# Fitting a nanobody to a sponge kinase surface

This site poses a problem of mixed chemistry: its helices display aromatic and aliphatic side chains close to charged ones. A binder has to cover the greasy surface while leaving each nearby charge either a partner or access to water. The target is a putative mitogen-activated protein kinase kinase kinase 7-like protein from Sycon ciliatum, possibly a single domain of it, and the binder is a 114-residue nanobody.

Target sequence: MTRGVGTLRWKSPESVRGEHYNEKADIYSYGVVLWEIFTRQTPYGHLKRETDVEKAIENGHQLPIPPAMPYDYRHLVEACLRPKAANRPCFSDILHDLEVQQVNA

Starting nanobody: QVQLVESGGGLVQAGGSLRLSCAASGSLDGIILMGWYRQAPGKQRELVAAIVRNYPPAYADSVKGRFTLSRDNAKNTVYLQMNSLKPEDTAVYYCNVFAGSQYWGQGTQVTVSS

Backbone model:
Amino acid sequence: MTRGVGTLRWKSPESVRGEHYNEKADIYSYGVVLWEIFTRQTPYGHLKRETDVEKAIENGHQLPIPPAMPYDYRHLVEACLRPKAANRPCFSDILHDLEVQQVNA
Amino acid sequence: QVQLVESGGGLVQAGGSLRLSCAASGSLDGIILMGWYRQAPGKQRELVAAIVRNYPPAYADSVKGRFTLSRDNAKNTVYLQMNSLKPEDTAVYYCNVFAGSQYWGQGTQVTVSS
């Protein structure tokens, strides 16, 4: 798996710090992709040096979420990007929420 | 245990077309995102196109109108139709899938010559 090829900007704080990580790190990466899809911007694009990006992630600097982001989408993005891995939803929670939204839509 | 098999890359002249495919196999629990990223040498990996469950496909501005993302749910396969290819589209293209975990393909080289 080529997980490390140019993926810094999508890494969870614990991954950047070199700590043990689990599927919650992948939840964080999912949140970054959702943010990217909505904003059409590069994560931390204003930071050109990788060391600045690493510091921002380690310090828990949140990706800016524009006010136009729909509530349910915003809630999902914010939940996935929580600094503590234990506070992020698991994939089964996300799948369940998506199934409920699809039924109600 | 999800395996991603990418295909369809290669060498093509500017203005040409390629169709990339990414077939997901193995223990597939609800897929919530399938898509493509690309990375040119010395550049950051960038999102090209993605289908998030319950949302229309999304595209990078640089590829809108030229690339089309589609999904065949019966085959758990996502396709990226790339038309009007330009030399700046030259990159390794990576399939990305979120389904119980995040999975990346090995990458497929697309080279667009002038």

All structures and outcomes here are computed predictions, and none has been checked by experiment. Residues are numbered sequentially along each chain, without an antibody numbering scheme. Every replacement is in the binder, and each variant is built on and compared with the running best, initially the starting nanobody.

## The binding loops and the target's helices

Does the variant with p.Leu33Trp and p.Gln102Tyr outperform the running best at binding? No, it is predicted to underperform badly. Binder Leu33, in CDR1, originally rests on target Tyr30 and Val33, while Gln102, in CDR3, lies against target Asp26 and hydrogen-bonds to it through the backbone. The variant cannot be placed reliably on the target. The larger rings may crowd the interface, but neither can be blamed alone.

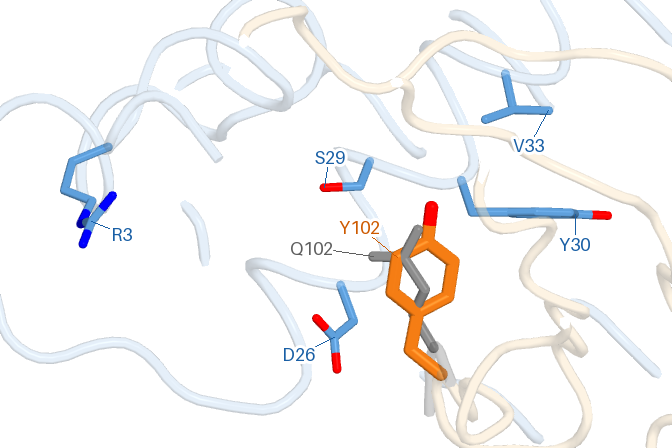
The p.Gln102Tyr site near target Asp26, Ser29 and Tyr30, with the old side chain gray, the new one orange and target residues blue. Only one of the repeated predictions is pictured each time, with dashes for its possible hydrogen bonds; the text follows the consensus of the predictions, so the two can differ.

True or false: p.Tyr55Met makes the nanobody a weaker binder. True, it becomes weaker in the model. Binder Tyr55, in CDR2, sits against target Tyr73, whereas the methionine meets target Ile27, Tyr30 and Phe91 in a shifted pose. Binder Ile32, Val52 and Asn54 lose their respective contacts with target Leu98, Leu34 and Gln102, so the cost may come from the wider rearrangement.

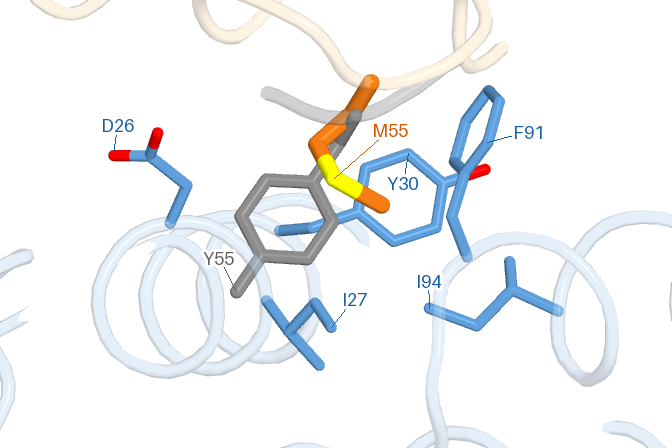
The p.Tyr55Met site near target Ile27, Tyr30 and Phe91, with the old binder laid onto the new pose.

How would p.Asn54Ser change engagement with the target? It leaves predicted engagement about the same. In CDR2, binder Asn54 hydrogen-bonds to the backbone of target Leu98 and touches target Gln102. The shorter serine only grazes that area, while binder Arg45 gains contact with target Trp10. The hydrogen bond seems dispensable or compensated, and the starting design stays.

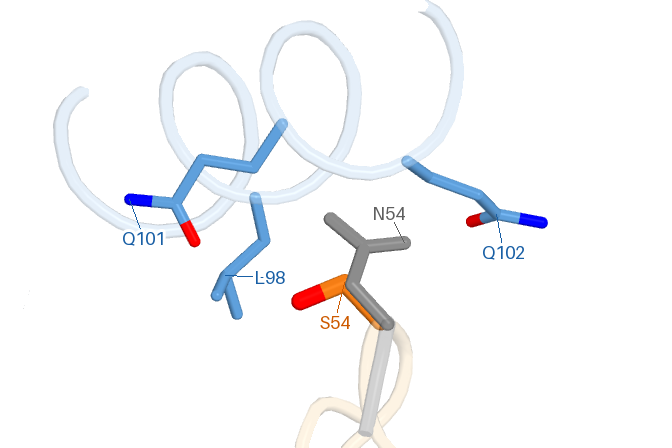
The p.Asn54Ser site beside target Leu98, Gln101 and Gln102.

Is p.Ser101Arg a gain-of-affinity replacement? Yes, predicted affinity improves. Binder Ser101, in CDR3, hardly reaches target Asp26 and Phe91. Arginine extends to lie against target Glu23 and form a salt bridge with Asp26, and binder Arg45 also picks up target Trp10. A long, positive side chain plausibly suits this acidic patch. The variant becomes the running best.

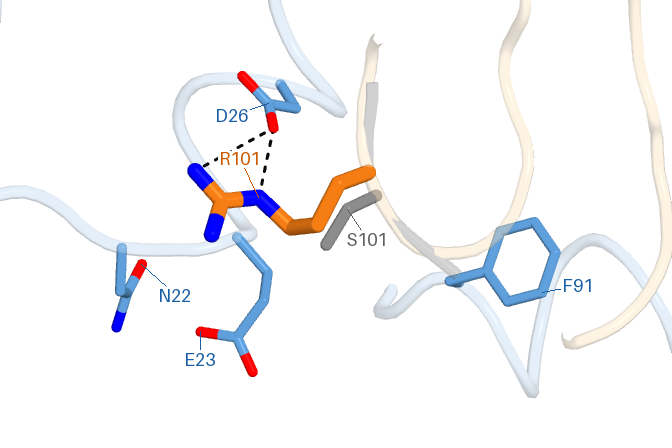
The p.Ser101Arg site with target Asn22, Glu23, Asp26 and Phe91.

Is pairing p.Ala50Val with p.Gly100Phe harmful or helpful? Harmful, the prediction suggests. Binder position 50 contacts target Ile37 with either side chain, and position 100 only skims target Glu23 and Phe91 even with a ring. Binder Phe98 gains contact with target Phe91, but framework Gln44 loses its hydrogen bond to target Arg9. The added bulk appears to buy little, though the two effects cannot be separated.

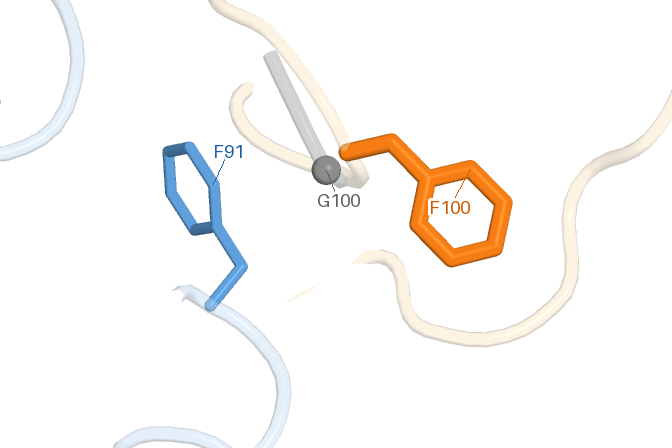
The p.Gly100Phe site near target Phe91.

## Around the target's Tyr30 and Phe91

Do p.Asn54Ala and p.Phe98Leu together leave binding unchanged? No, predicted binding falls steeply. Alanine keeps contact with target Gln102 but loses the hydrogen bond to target Leu98. In CDR3, binder Phe98 spans target Ser29, Tyr30 and Val33, whereas leucine reaches only Tyr30. Binder Arg101 also leaves target Glu23, and binder Gln102 loses its backbone bond to target Asp26. Since serine is tolerated at position 54, suspicion falls on the leucine, without proof.

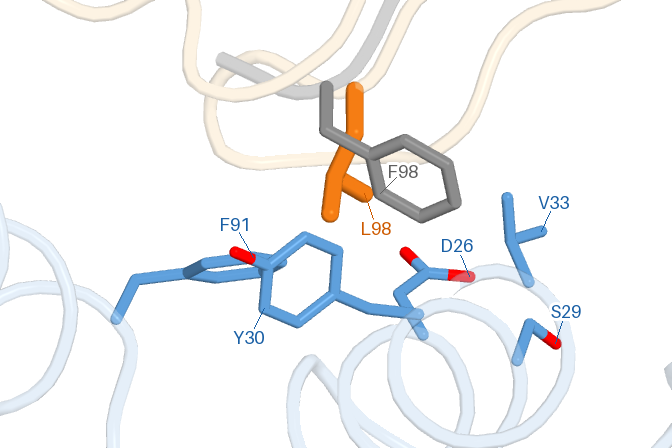
The p.Phe98Leu site among target Ser29, Tyr30, Val33 and Phe91.

Does the variant with p.Leu33Arg and p.Phe98Ile outperform the running best? No, it is predicted to do far worse. Binder Leu33 and Phe98 both lean on target Tyr30 and Val33, and with both replaced the model finds no dependable arrangement. Burying a charge could be costly, as could exchanging a flat ring for a branched chain.

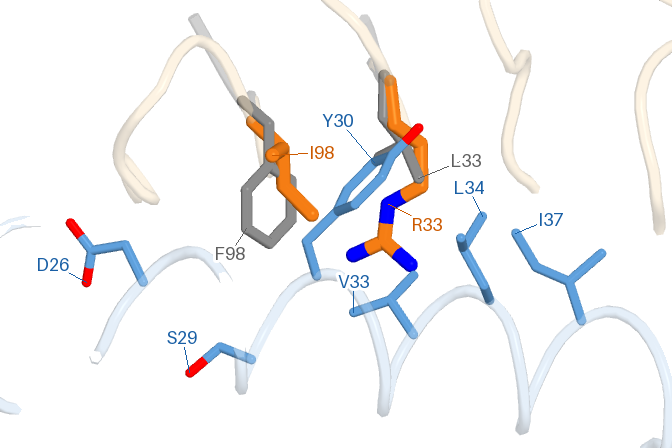
The p.Leu33Arg and p.Phe98Ile variant laid onto the earlier design's pose, near target Tyr30, Val33 and Leu34.

True or false: p.Ile32Leu with p.Gln102Met makes a weaker binder. False, it is predicted to be stronger. In CDR1, binder Leu32 keeps target Tyr30, Phe91 and Leu95 and trades Leu98 for Ile94. Binder Met102 preserves the contact and backbone bond with target Asp26 while adding Ser29 and Tyr30.

Binder Phe98 meanwhile exchanges target Ser29 and Val33 for Asp26 and Ile27. Binder Tyr59 gains a backbone hydrogen bond to target Arg40, and binder Gln44 loses its bond to target Arg9. A better nonpolar fit around target Tyr30 is a reasonable inference, with credit going to the pair. Both replacements join Arg101 in the running best.

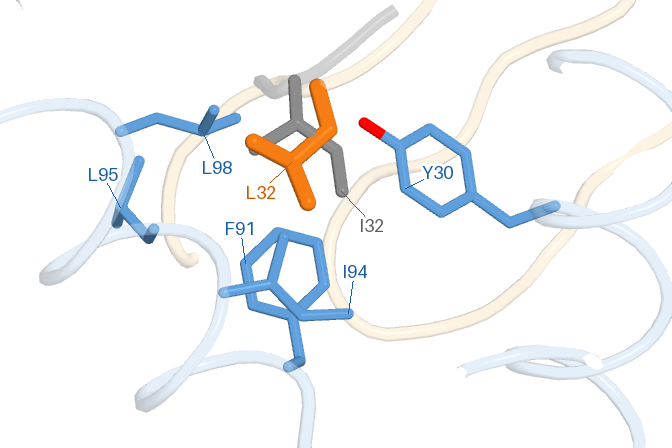
The p.Ile32Leu site with target Tyr30, Phe91, Ile94, Leu95 and Leu98.

How would p.Phe98Tyr change engagement? It weakens modelled engagement. The ring still meets target Asp26, Tyr30 and Phe91 but loses Ile27. Tyrosine adds only a hydroxyl, which may be hard to accommodate or to strip of water in this largely nonpolar spot.

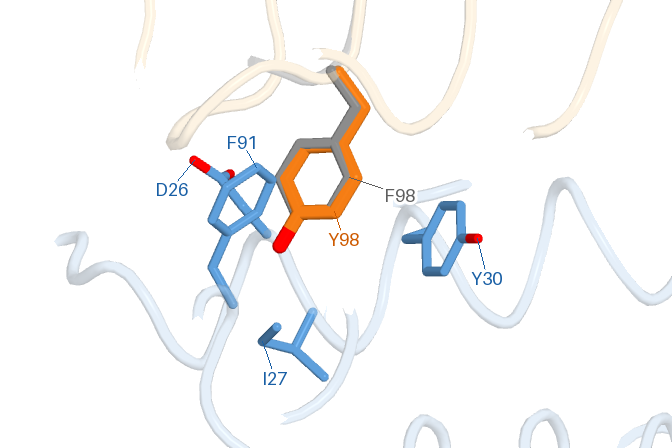
The p.Phe98Tyr site with target Asp26, Ile27, Tyr30 and Phe91.

Is p.Phe98Arg a gain-of-affinity replacement? No, it sharply reduces predicted affinity. The nanobody adopts a different pose, with the arginine against target Trp10 and away from all of phenylalanine's partners. The original location probably disfavors a buried charge, even with target Asp26 nearby.

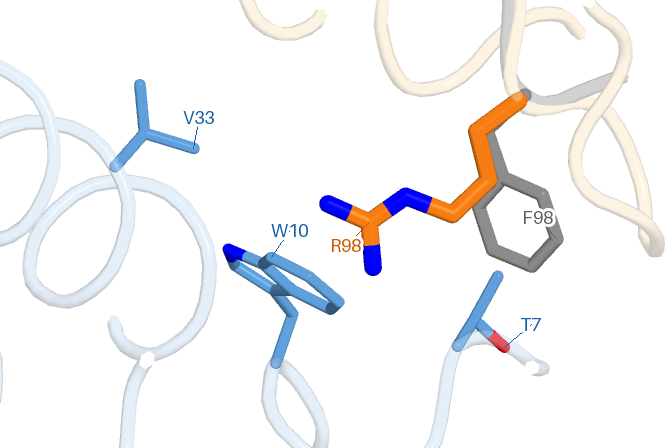
The p.Phe98Arg site near target Thr7, Trp10 and Val33, with the old binder laid onto the new pose.

Is p.Gly30Asn harmful or helpful? Neither, according to the model. Binder Gly30, in CDR1, just brushes target Phe91, while asparagine settles against Phe91 and Leu95. However, binder Leu32 exchanges target Ile94 and Leu95 for Leu98, and binder Arg53 loses target Leu95. Contact seems merely redistributed, and glycine stays.

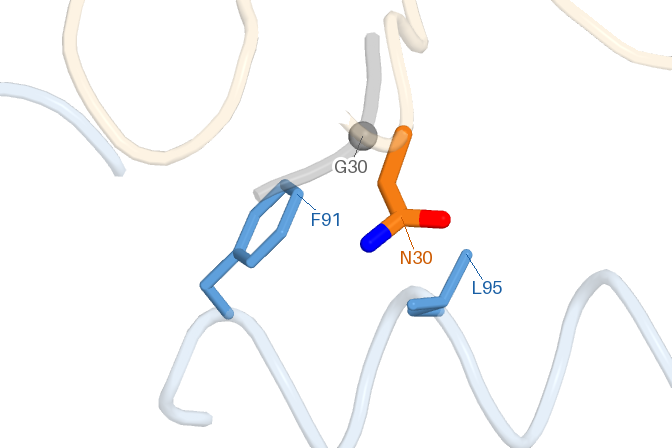
The p.Gly30Asn site beside target Phe91 and Leu95.

Does p.Phe98Met leave binding unchanged? No, predicted binding goes up. Methionine touches target Asp26, Ile27, Tyr30 and Phe91 just as phenylalanine does, and binder Tyr59 loses its backbone bond to target Arg40, so the contacts do not explain the gain. Perhaps a flexible, unbranched, nonpolar chain fits with less strain. Met98 enters the running best.

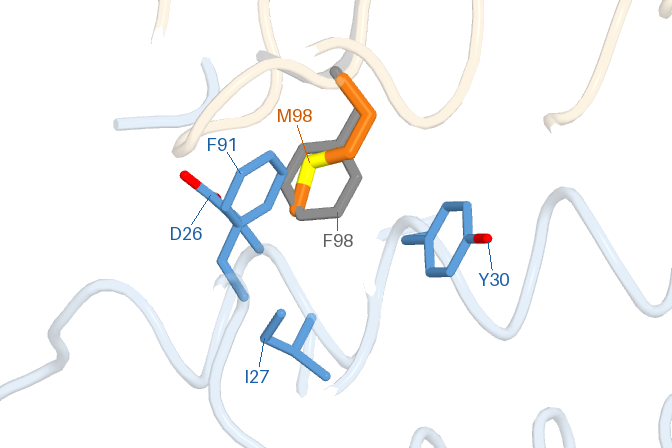
The p.Phe98Met site with target Asp26, Ile27, Tyr30 and Phe91.

## The CDR1 and CDR2 side of the interface

Does p.Tyr55Met outperform the present running best? No, they are predicted to perform alike. This time methionine simply takes over tyrosine's contact with target Tyr73. The contrast with its earlier result suggests that a replacement's effect depends on the rest of the binder. Tyrosine is retained.

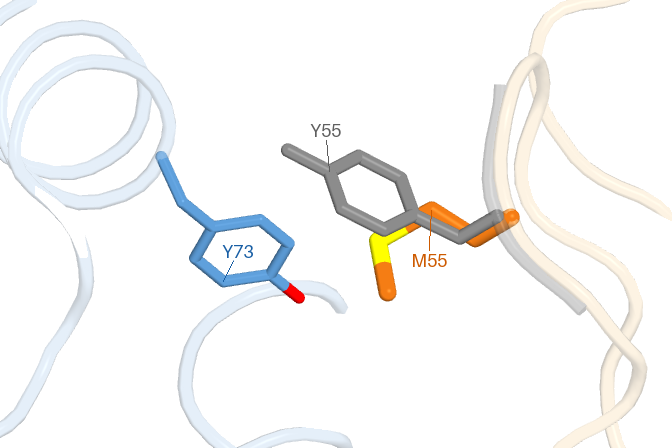
The p.Tyr55Met site beside target Tyr73.

True or false: p.Arg53Pro makes a weaker binder. False; predicted binding barely shifts. Binder Arg53 lies along target Leu95 and Leu98 and forms a salt bridge with Glu99, and proline keeps only the Leu98 contact. Binder Leu32 gains a backbone hydrogen bond to target Tyr30 and binder Ala58 meets target Ile37, while binder Gln44 leaves target Arg9. Gains may offset losses, and arginine stays.

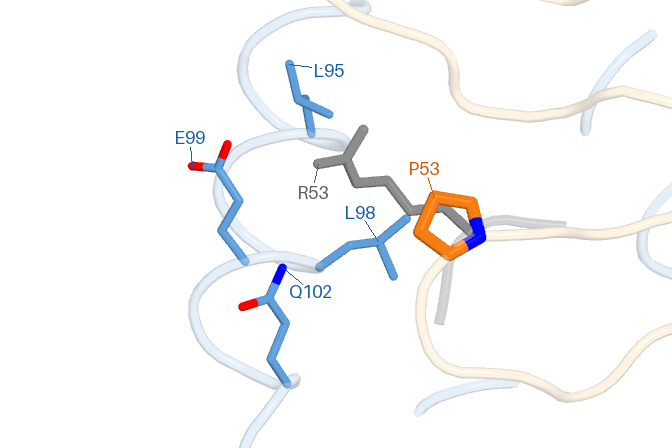
The p.Arg53Pro site with target Leu95, Leu98 and Glu99.

How would p.Asp29Ser change engagement? It leaves computed engagement essentially unchanged. Either side chain at this CDR1 position makes only glancing contact with target Phe91 and Leu95, so the charge appears to matter little. The replacement is not kept.

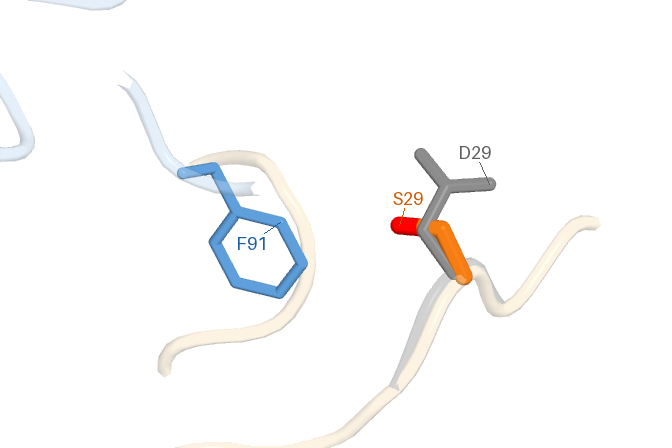
The p.Asp29Ser site near target Phe91.

Is p.Arg53Pro with p.Tyr55Met a gain-of-affinity combination? No, expected affinity is about the same. Proline again keeps target Leu98 while giving up Leu95 and Glu99, and methionine holds target Tyr73. Binder Leu32 gains its backbone bond to target Tyr30, and binder Asn54 reaches target Gln101. These individually neutral replacements remain neutral together, and neither is adopted.

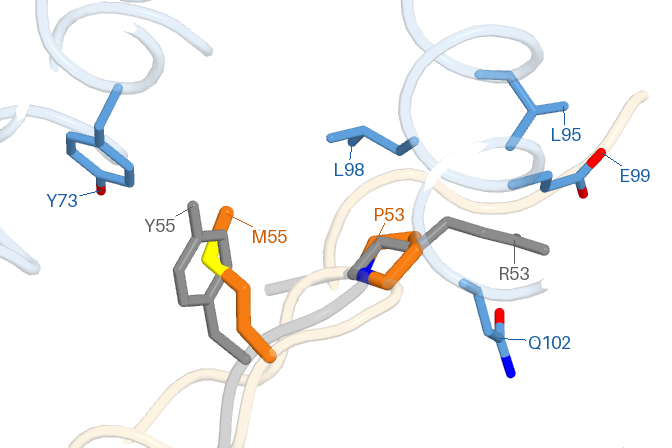
The p.Arg53Pro and p.Tyr55Met sites with target Tyr73, Leu95, Leu98 and Glu99.

Is p.Gly30Asp with p.Leu33Thr harmful or helpful? Very harmful, by prediction. Aspartate presses on target Leu95, which glycine scarcely reaches, and threonine retains leucine's contact with target Tyr30 but loses Val33. Binder Tyr37 loses a hydrogen bond to target Trp10 and binder Met98 loses target Ile27, although binder Val52 gains target Leu98. Both replacements bring polar groups to a greasy surface, so either could be responsible.

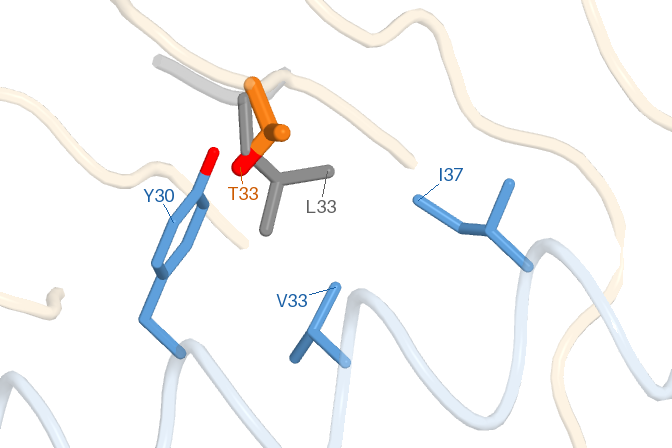
The p.Leu33Thr site with target Tyr30, Val33 and Ile37.

Does p.Pro57Ile leave binding unchanged? Yes, roughly unchanged in the model. Neither residue at this CDR2 position makes lasting contact with the target, which probably explains the indifference. Binder Ala58 takes over from Ala50 against target Ile37, and binder Val52 loses target Leu34. Proline stays.

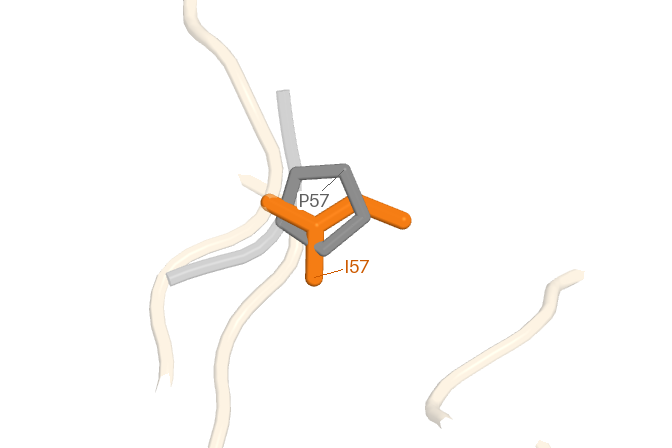
The p.Pro57Ile site, with no target residue close enough to draw.

Does the p.Leu32Trp variant outperform the running best? No, it is predicted to underperform by a wide margin. Binder Leu32 nestles among target Tyr30, Phe91, Ile94 and Leu95, but with tryptophan no trustworthy placement emerges. A space that accepts isoleucine or leucine is probably too tight for the double ring.

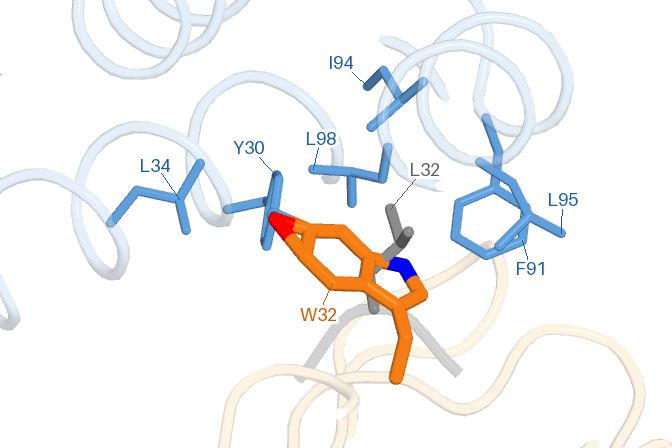
The p.Leu32Trp site among target Tyr30, Phe91, Ile94 and Leu95.

## The whole interface

The best design overall carries p.Ile32Leu, p.Phe98Met, p.Ser101Arg and p.Gln102Met. It is predicted to bind far better than the starting nanobody, and its interface is modelled with confidence.

Final sequence: QVQLVESGGGLVQAGGSLRLSCAASGSLDGILLMGWYRQAPGKQRELVAAIVRNYPPAYADSVKGRFTLSRDNAKNTVYLQMNSLKPEDTAVYYCNVMAGRMYWGQGTQVTVSS

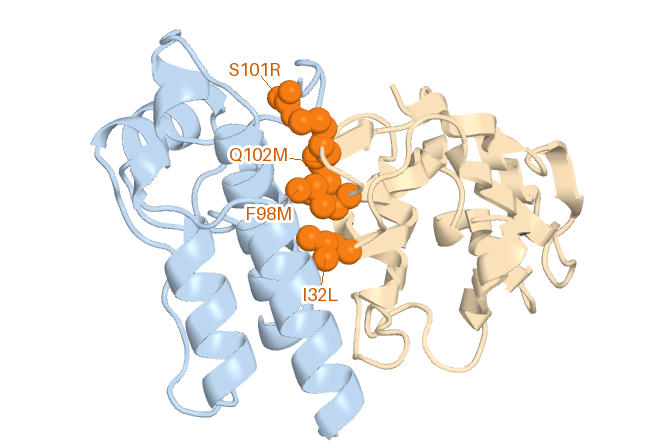
The final complex, with the target pale blue, the binder pale orange and side chains that differ from the start as orange spheres.

The predictions favor medium-sized nonpolar side chains around target Tyr30 and Phe91: leucine at binder positions 32 and 33, and methionine at 98 and 102. They also favor arginine at binder position 101, beside target Glu23 and Asp26. Binder Met98 and Arg101 are each supported by a single replacement, whereas Leu32 and Met102 are supported as a pair, and Leu33 only by losses in double variants.

The modelled interface also includes binder Tyr37 against target Trp10 and Glu36, binder Leu47 against target Glu36 and Ile37, and a salt bridge from binder Asp61 to target Arg40, though no variant tests these. Binder positions 29, 30, 53, 54 and 57 tolerate the single replacements tried without benefit, and tolerance at 55 depends on context.

The predictions argue against tryptophan at binder position 32 and against a hydroxyl-bearing ring or a positive charge at 98. Less directly, they also discourage branched side chains at 98 and bulky, charged or polar ones at 33.